The target was basic phospholipase A2 6 from Bungarus fasciatus.

Target sequence: NLYQFKNMIECAGTRTWLAYVKYGCYCGPGGTGTPLDELDRCCQTHDHCYDNAKKFGNCIPYLKTYVYTCNKPDITCTGAKGSCGRNVCDCDRAAAICFAAAPYNLANFGIDKEKHCQ

Starting nanobody, numbered sequentially along the chain: EVQLVESGGGVVQPGGSLRLSCAASGFTFSEALLYWYRQAAGIERELIASIDSDGITDYVDSVKGRFTISRDNSENTMYLQMNSLRAEDTGLYYCTALEVEVPFGRLILFEYWGQGTLVTVSS

Structure prediction before any mutation:
Amino acid sequence: NLYQFKNMIECAGTRTWLAYVKYGCYCGPGGTGTPLDELDRCCQTHDHCYDNAKKFGNCIPYLKTYVYTCNKPDITCTGAKGSCGRNVCDCDRAAAICFAAAPYNLANFGIDKEKHCQ
Amino acid sequence: EVQLVESGGGVVQPGGSLRLSCAASGFTFSEALLYWYRQAAGIERELIASIDSDGITDYVDSVKGRFTISRDNSENTMYLQMNSLRAEDTGLYYCTALEVEVPFGRLILFEYWGQGTLVTVSS
């Protein structure tokens, strides 16, 4: 769920999860256009990962509680492969690792998407 | 009704200091991401500092070491302490708050803006 994803972001990296809720074209709600940078591409990949998870069954990624562990900075997803929970956990884990590795540019937080995300 | 009201702007000489305040009401202040934007004439507004609900701060390079953002959740007030002011810091400073909600599995952001307070740095 979203709370678990928040904890993964803070497990794998040093920034609070709020740094990623309105970044670039793809980090946060919605997503269009060309990703602005490496971090924005992490978010685009995560958005697509969630779209795939939602295709089968009644899977709601932000609400689905899954099973994982954090041994900072390491994240381990546990659960049956192919299940909604495991799929969402794998999406969130990959994104948290991606976020921790990507450069962060505060200037890309809260940008005008109508101007910059075509 | 959500309200964000900035105060503390004014005219100051280079090297001087100002403290901006933002009084907030109408939303859950303690759980919101708070930040300051500034806008100089003829330039797109820029985010300069942020502080999350846990008190973690972030700054753009142009203000690091000179500006300090803080929050007082008991007074529903955010602050920006601005030291070592420069001419390029001149502009309209906006207080902004972001709330995050997840109704029915959908991520929704609510962004609230103040009216701005003018800071002029000139000799």

All structures and binding outcomes described here were predicted by computation, and none was measured.

## Round 1: Phe104→Gly

Phe104→Gly removed an aromatic ring from CDR3 of the starting binder, whose position on the target was too uncertain to assign contacts. With this mutation, the binder was predicted to bind just as poorly. The variant could not be placed reliably either, and the start remained the running best.

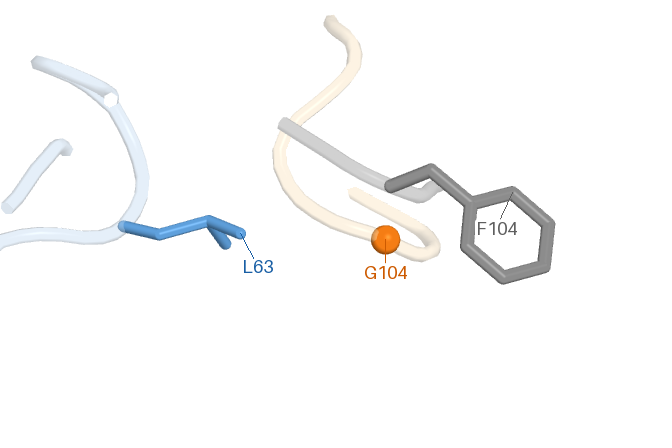
Phe104→Gly near target Leu63, with the old side chain in gray, the new one in orange and the target in blue. Dashes in these pictures mark polar contacts in a single prediction; the discussion ignores those that don't recur across predictions.

## Round 2: Leu33→Val

Leu33→Val shortened a hydrophobic CDR1 side chain that had no established partners. The computed verdict was neutral. The binding mode stayed unresolved, and leucine was retained.

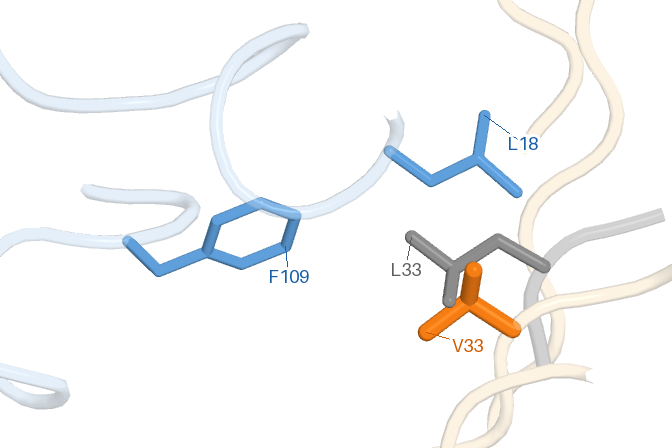
Leu33→Val with target Leu18 and Phe109.

## Round 3: Ser53→Val

Ser53→Val exchanged a small polar CDR2 residue, its contacts unknown, for a branched nonpolar one. The mutation had a neutral influence on predicted binding. No dependable complex emerged, and it was set aside.

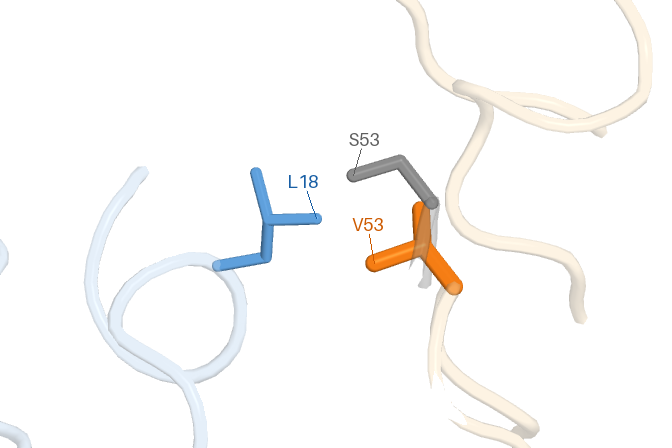
Ser53→Val beside target Leu18.

## Round 4: Asp58→Asn

Asp58→Asn removed a negative charge from CDR2, where the aspartate's partners were likewise undefined. Judged against the running best, the variant's modelled hold was neither firmer nor looser. Its placement remained doubtful, and aspartate stayed.

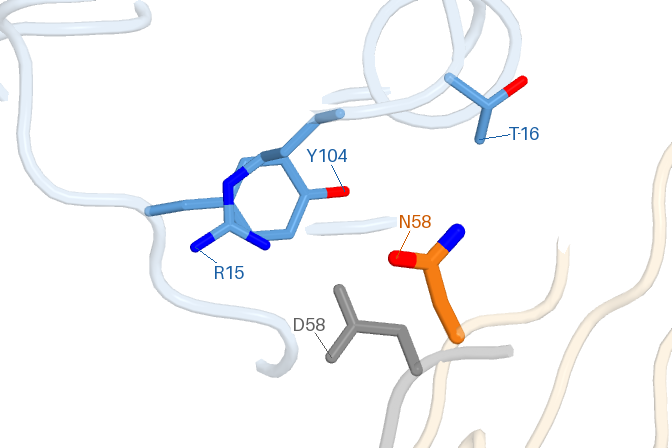
Asp58→Asn with target Arg15, Thr16 and Tyr104.

## Round 5: Val102→Arg

Val102→Arg put a long, positive side chain in place of a CDR3 valine with no assignable contacts. Predicted binding moved in neither direction. The variant still lacked a credible orientation on the target and was not kept.

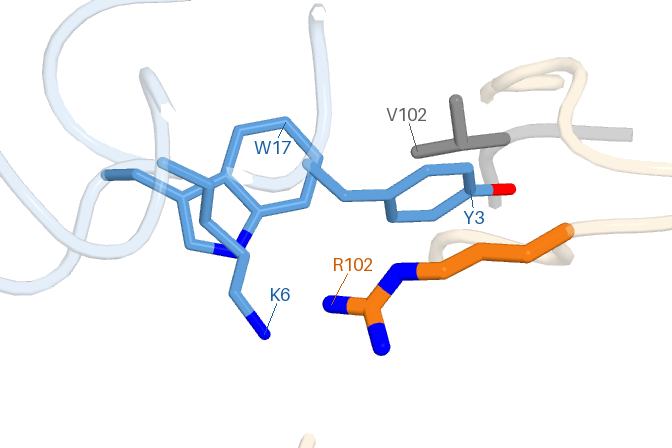
Val102→Arg with target Tyr3, Lys6 and Trp17, the old binder superimposed on the new pose.

## Round 6: Val102→Leu

Val102→Leu enlarged the same unplaced valine while preserving its hydrophobic character. Put simply, the binder was expected to stick as poorly as before. There was no trustworthy interface to interpret, and the start remained the running best.

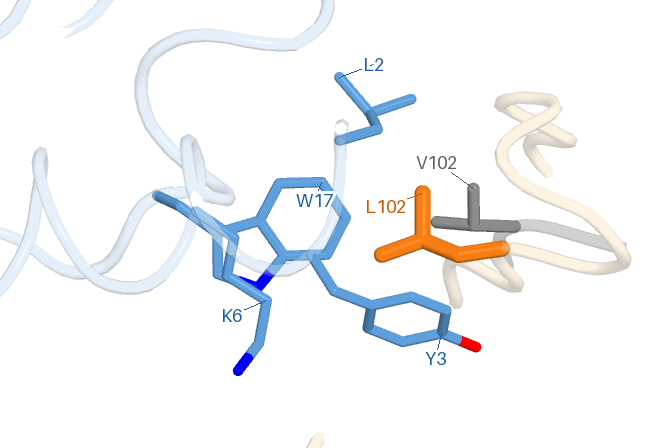
Val102→Leu with target Leu2, Tyr3, Lys6 and Trp17, the old binder overlaid on the new pose.

## Round 7: Leu109→Glu

Leu109→Glu introduced a negative charge into CDR3, replacing a leucine whose contacts were undetermined. With this mutation, the binder was predicted to bind far more tightly, and the variant became the running best.

The complex could now be modelled with confidence, and Glu109 lay against target Lys22, forming a salt bridge. Pairing a carboxylate with this loop lysine may have helped a poorly anchored binder settle into one orientation.

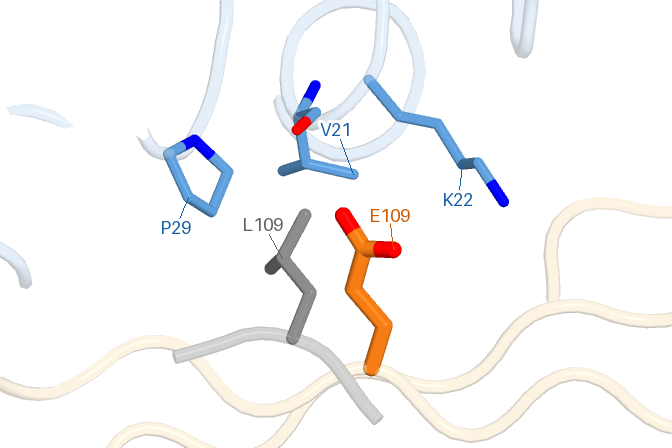
Leu109→Glu with target Val21, Lys22 and Pro29.

## Round 8: Val102→Ile

Val102→Ile added one carbon to the CDR3 valine, which now rested on the target's helical residues Leu2 and Trp17. The computed verdict was a gain, and the mutation was carried forward.

Ile102 kept both contacts and also reached target Tyr3, while the binder's framework Val60 came to rest on target Leu106. The larger side chain probably filled the aliphatic and aromatic patch around Leu2, Tyr3 and Trp17 more completely.

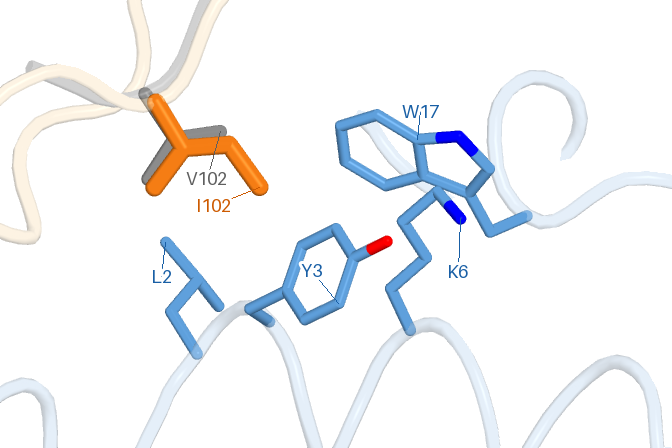
Val102→Ile among target Leu2, Tyr3, Lys6 and Trp17.

## Round 9: Phe104→Gly

Phe104→Gly was applied to the new running best, in which the CDR3 ring only grazed target Leu63. Its influence on predicted binding was neutral, and phenylalanine stayed. Glycine was just as marginally in contact with Leu63, suggesting that the ring contributed little to the interface despite its size.

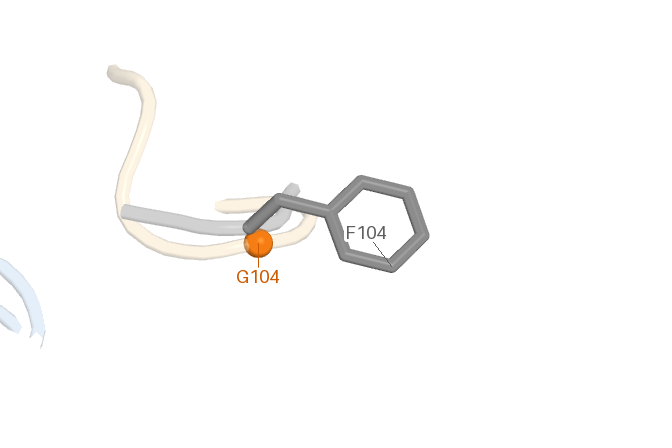
Phe104→Gly, with no target residue near enough to be drawn.

## Round 10: Ile102→Leu

Ile102→Leu moved the branch point of the CDR3 side chain that sat against target Leu2, Tyr3 and Trp17. Compared with the running best, the modelled hold was about equally firm, so isoleucine was retained.

Leu102 touched the same residues and made a backbone hydrogen bond to Tyr3, and binder Val100 met target Val21. These additions brought no clear benefit; the patch seemed to accept either isomer.

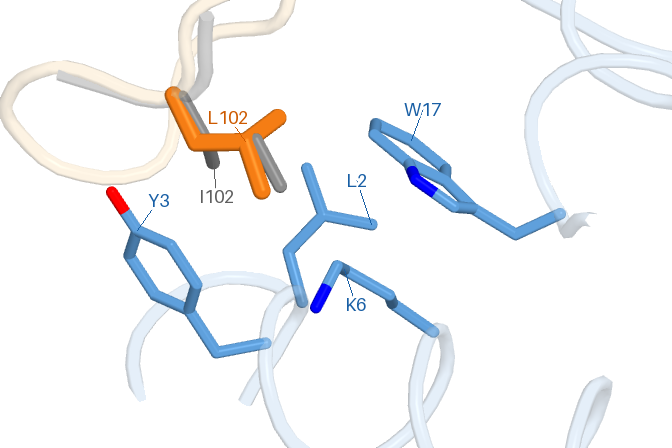
Ile102→Leu among target Leu2, Tyr3, Lys6 and Trp17.

## Round 11: Ile102→Glu

Ile102→Glu placed a carboxylate where isoleucine had covered target Leu2, Tyr3 and Trp17. Predicted binding moved downward, and the mutation was rejected.

Glu102 held on to Leu2 alone. Elsewhere, binder Val60 lost target Leu106, although binder Ile56 gained target Thr14 and Arg15, and binder Leu98 gained target Lys22. The likely cause of the decline was that a charged group, costly to strip of water, suited the aromatic surface poorly.

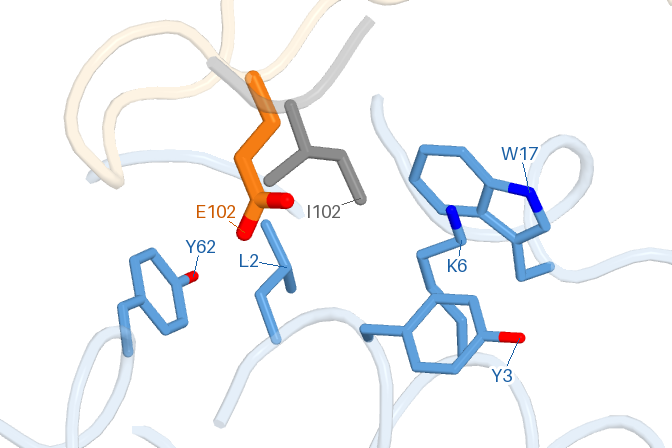
Ile102→Glu with target Leu2, Tyr3, Lys6, Trp17 and Tyr62.

## Round 12: Ser50→Val

Ser50→Val added bulk to a CDR2 serine that lay against target Leu106. Put simply, the binder was expected to stick far less tightly, and serine was kept.

The variant no longer had a well-defined place on the target. A nonpolar residue might seem a natural partner for leucine, but there may have been no room for a branched side chain. Loss of the hydroxyl could also have mattered.

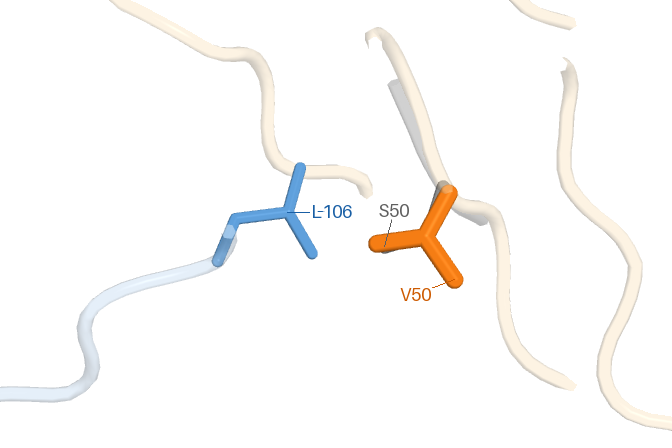
Ser50→Val beside target Leu106.

## Round 13: Glu31→Leu

Glu31→Leu substituted a hydrophobic residue for a CDR1 glutamate that merely brushed target Leu18. With this mutation, the binder was predicted to bind about as tightly, and the running best was unchanged. Leucine engaged Leu18 no better, so the position was probably too peripheral for its chemistry to count.

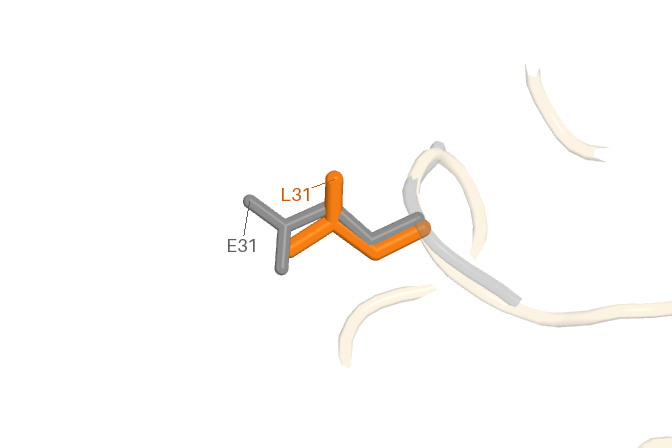
Glu31→Leu, with no target residue within drawing distance.

## Round 14: Glu109→Arg

Glu109→Arg reversed the charge of the CDR3 residue that formed a salt bridge with target Lys22. The computed verdict was a loss, and glutamate stayed.

Arg109 lay along target Val21 and Lys22 and hydrogen-bonded to the backbone of Val21. These contacts apparently did not compensate for exchanging an attraction to the lysine for a like charge beside it.

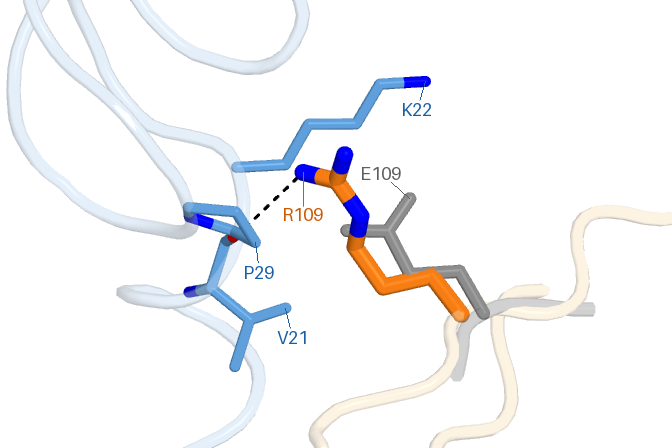
Glu109→Arg with target Val21, Lys22 and Pro29.

## Round 15: Asp54→Asn

Asp54→Asn converted a CDR2 carboxylate, which had no persistent contact with the target, into a neutral amide. The mutation favored predicted binding and joined the running best.

Asn54 formed a hydrogen bond to the backbone of target Thr14, and nearby binder Ile56 settled against Thr14 and Arg15. Unlike a carboxylate, an amide can donate a hydrogen bond to a backbone carbonyl, which plausibly drew CDR2 onto this target loop.

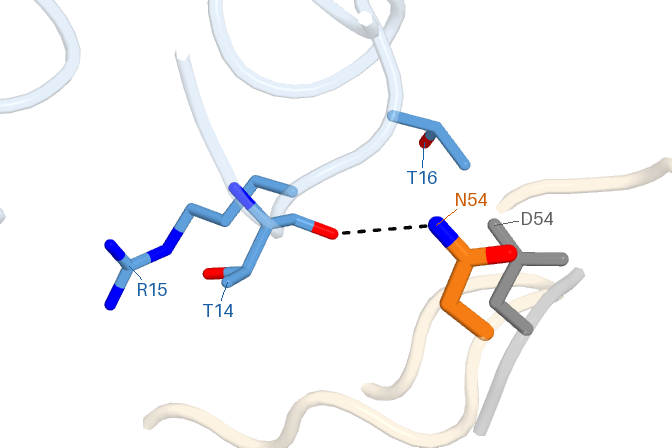
Asp54→Asn with target Thr14, Arg15 and Thr16.

## Round 16: Val100→Ala

Val100→Ala trimmed a CDR3 side chain that contacted target Trp17 and Leu18. Judged against the running best, the variant's modelled hold was firmer, and the mutation was carried forward.

Ala100 kept Trp17 but gave up Leu18, while binder Leu98 gained contact with target Lys22. The smaller residue may have let CDR3 seat more comfortably against the helix, although the contacts alone did not establish this.

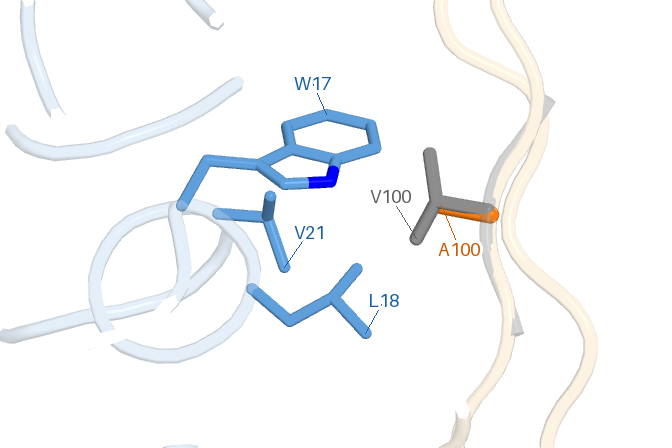
Val100→Ala with target Trp17, Leu18 and Val21.

## Round 17: Glu109→Leu

Glu109→Leu restored the original CDR3 residue, replacing a glutamate that by now only skimmed target Val21 and Lys22. Predicted binding showed no clear movement in either direction, and glutamate was retained.

Leu109 rested on target Val21. Binder Ile102 gained a backbone hydrogen bond to target Tyr3 but lost contact with Lys6, and binder Leu98 parted from target Lys22. The glutamate that mattered so much in round 7 thus appeared dispensable, perhaps because the intervening mutations had secured the interface elsewhere.

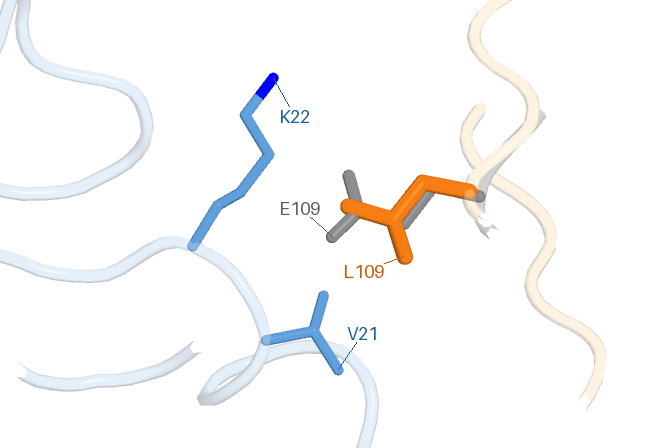
Glu109→Leu with target Val21 and Lys22.

## The final design

The best design overall combined Asp54→Asn, Val100→Ala, Val102→Ile and Leu109→Glu. It was predicted to bind far better than the start, through a confidently modelled interface.

Final sequence: EVQLVESGGGVVQPGGSLRLSCAASGFTFSEALLYWYRQAAGIERELIASIDSNGITDYVDSVKGRFTISRDNSENTMYLQMNSLRAEDTGLYYCTALEAEIPFGRLIEFEYWGQGTLVTVSS

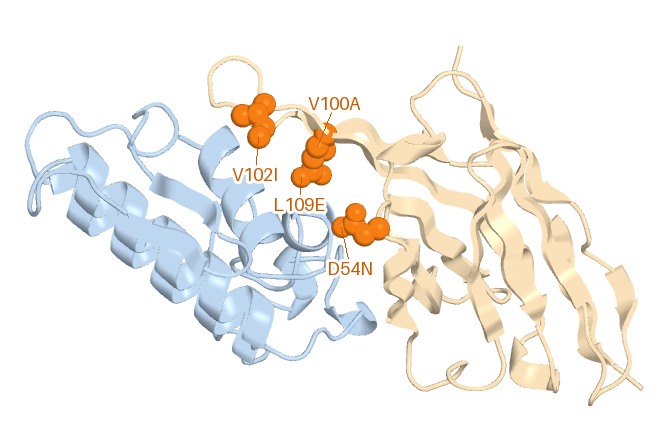
The whole final complex, with the target in pale blue, the binder in pale orange and the side chains that differ from the start as orange spheres.

The predictions favored a binder that covered two hydrophobic regions of the target. On the first, CDR3 placed Ile102 against target Leu2, Tyr3, Lys6 and Trp17, Ala100 against Trp17, and Leu107 against Trp17 and Val21. On the second, binder Leu33, Tyr35 and Leu47 met target Phe109, while binder Leu47, Ser50, Asp58 and Val60 gathered around target Leu106.

Polar contacts completed the modelled interface. Binder Asp52 and Asn54 hydrogen-bonded to the backbone of target Thr16 and Thr14, respectively, and binder Glu44, Asp58 and Glu111 formed salt bridges with target Lys115, Arg15 and Lys22, in that order. Most of these positions were never varied in a well-placed binder, so their roles rested on the model alone. The neutral early results at positions 33 and 58 were weak evidence of tolerance, since that binder had little predicted binding to lose.

Where informative comparisons existed, the predictions favored isoleucine or leucine at binder position 102, small residues at 50 and 100, and a neutral hydrogen-bond donor at 54. Glutamate at 109 helped greatly in the starting binder, though leucine served about as well in the final one, and the mutations at 31 and 104 made little difference. The predictions disfavored a negative charge at 102, a positive charge at 109 beside target Lys22 and, most strongly, the branched bulk of valine at 50.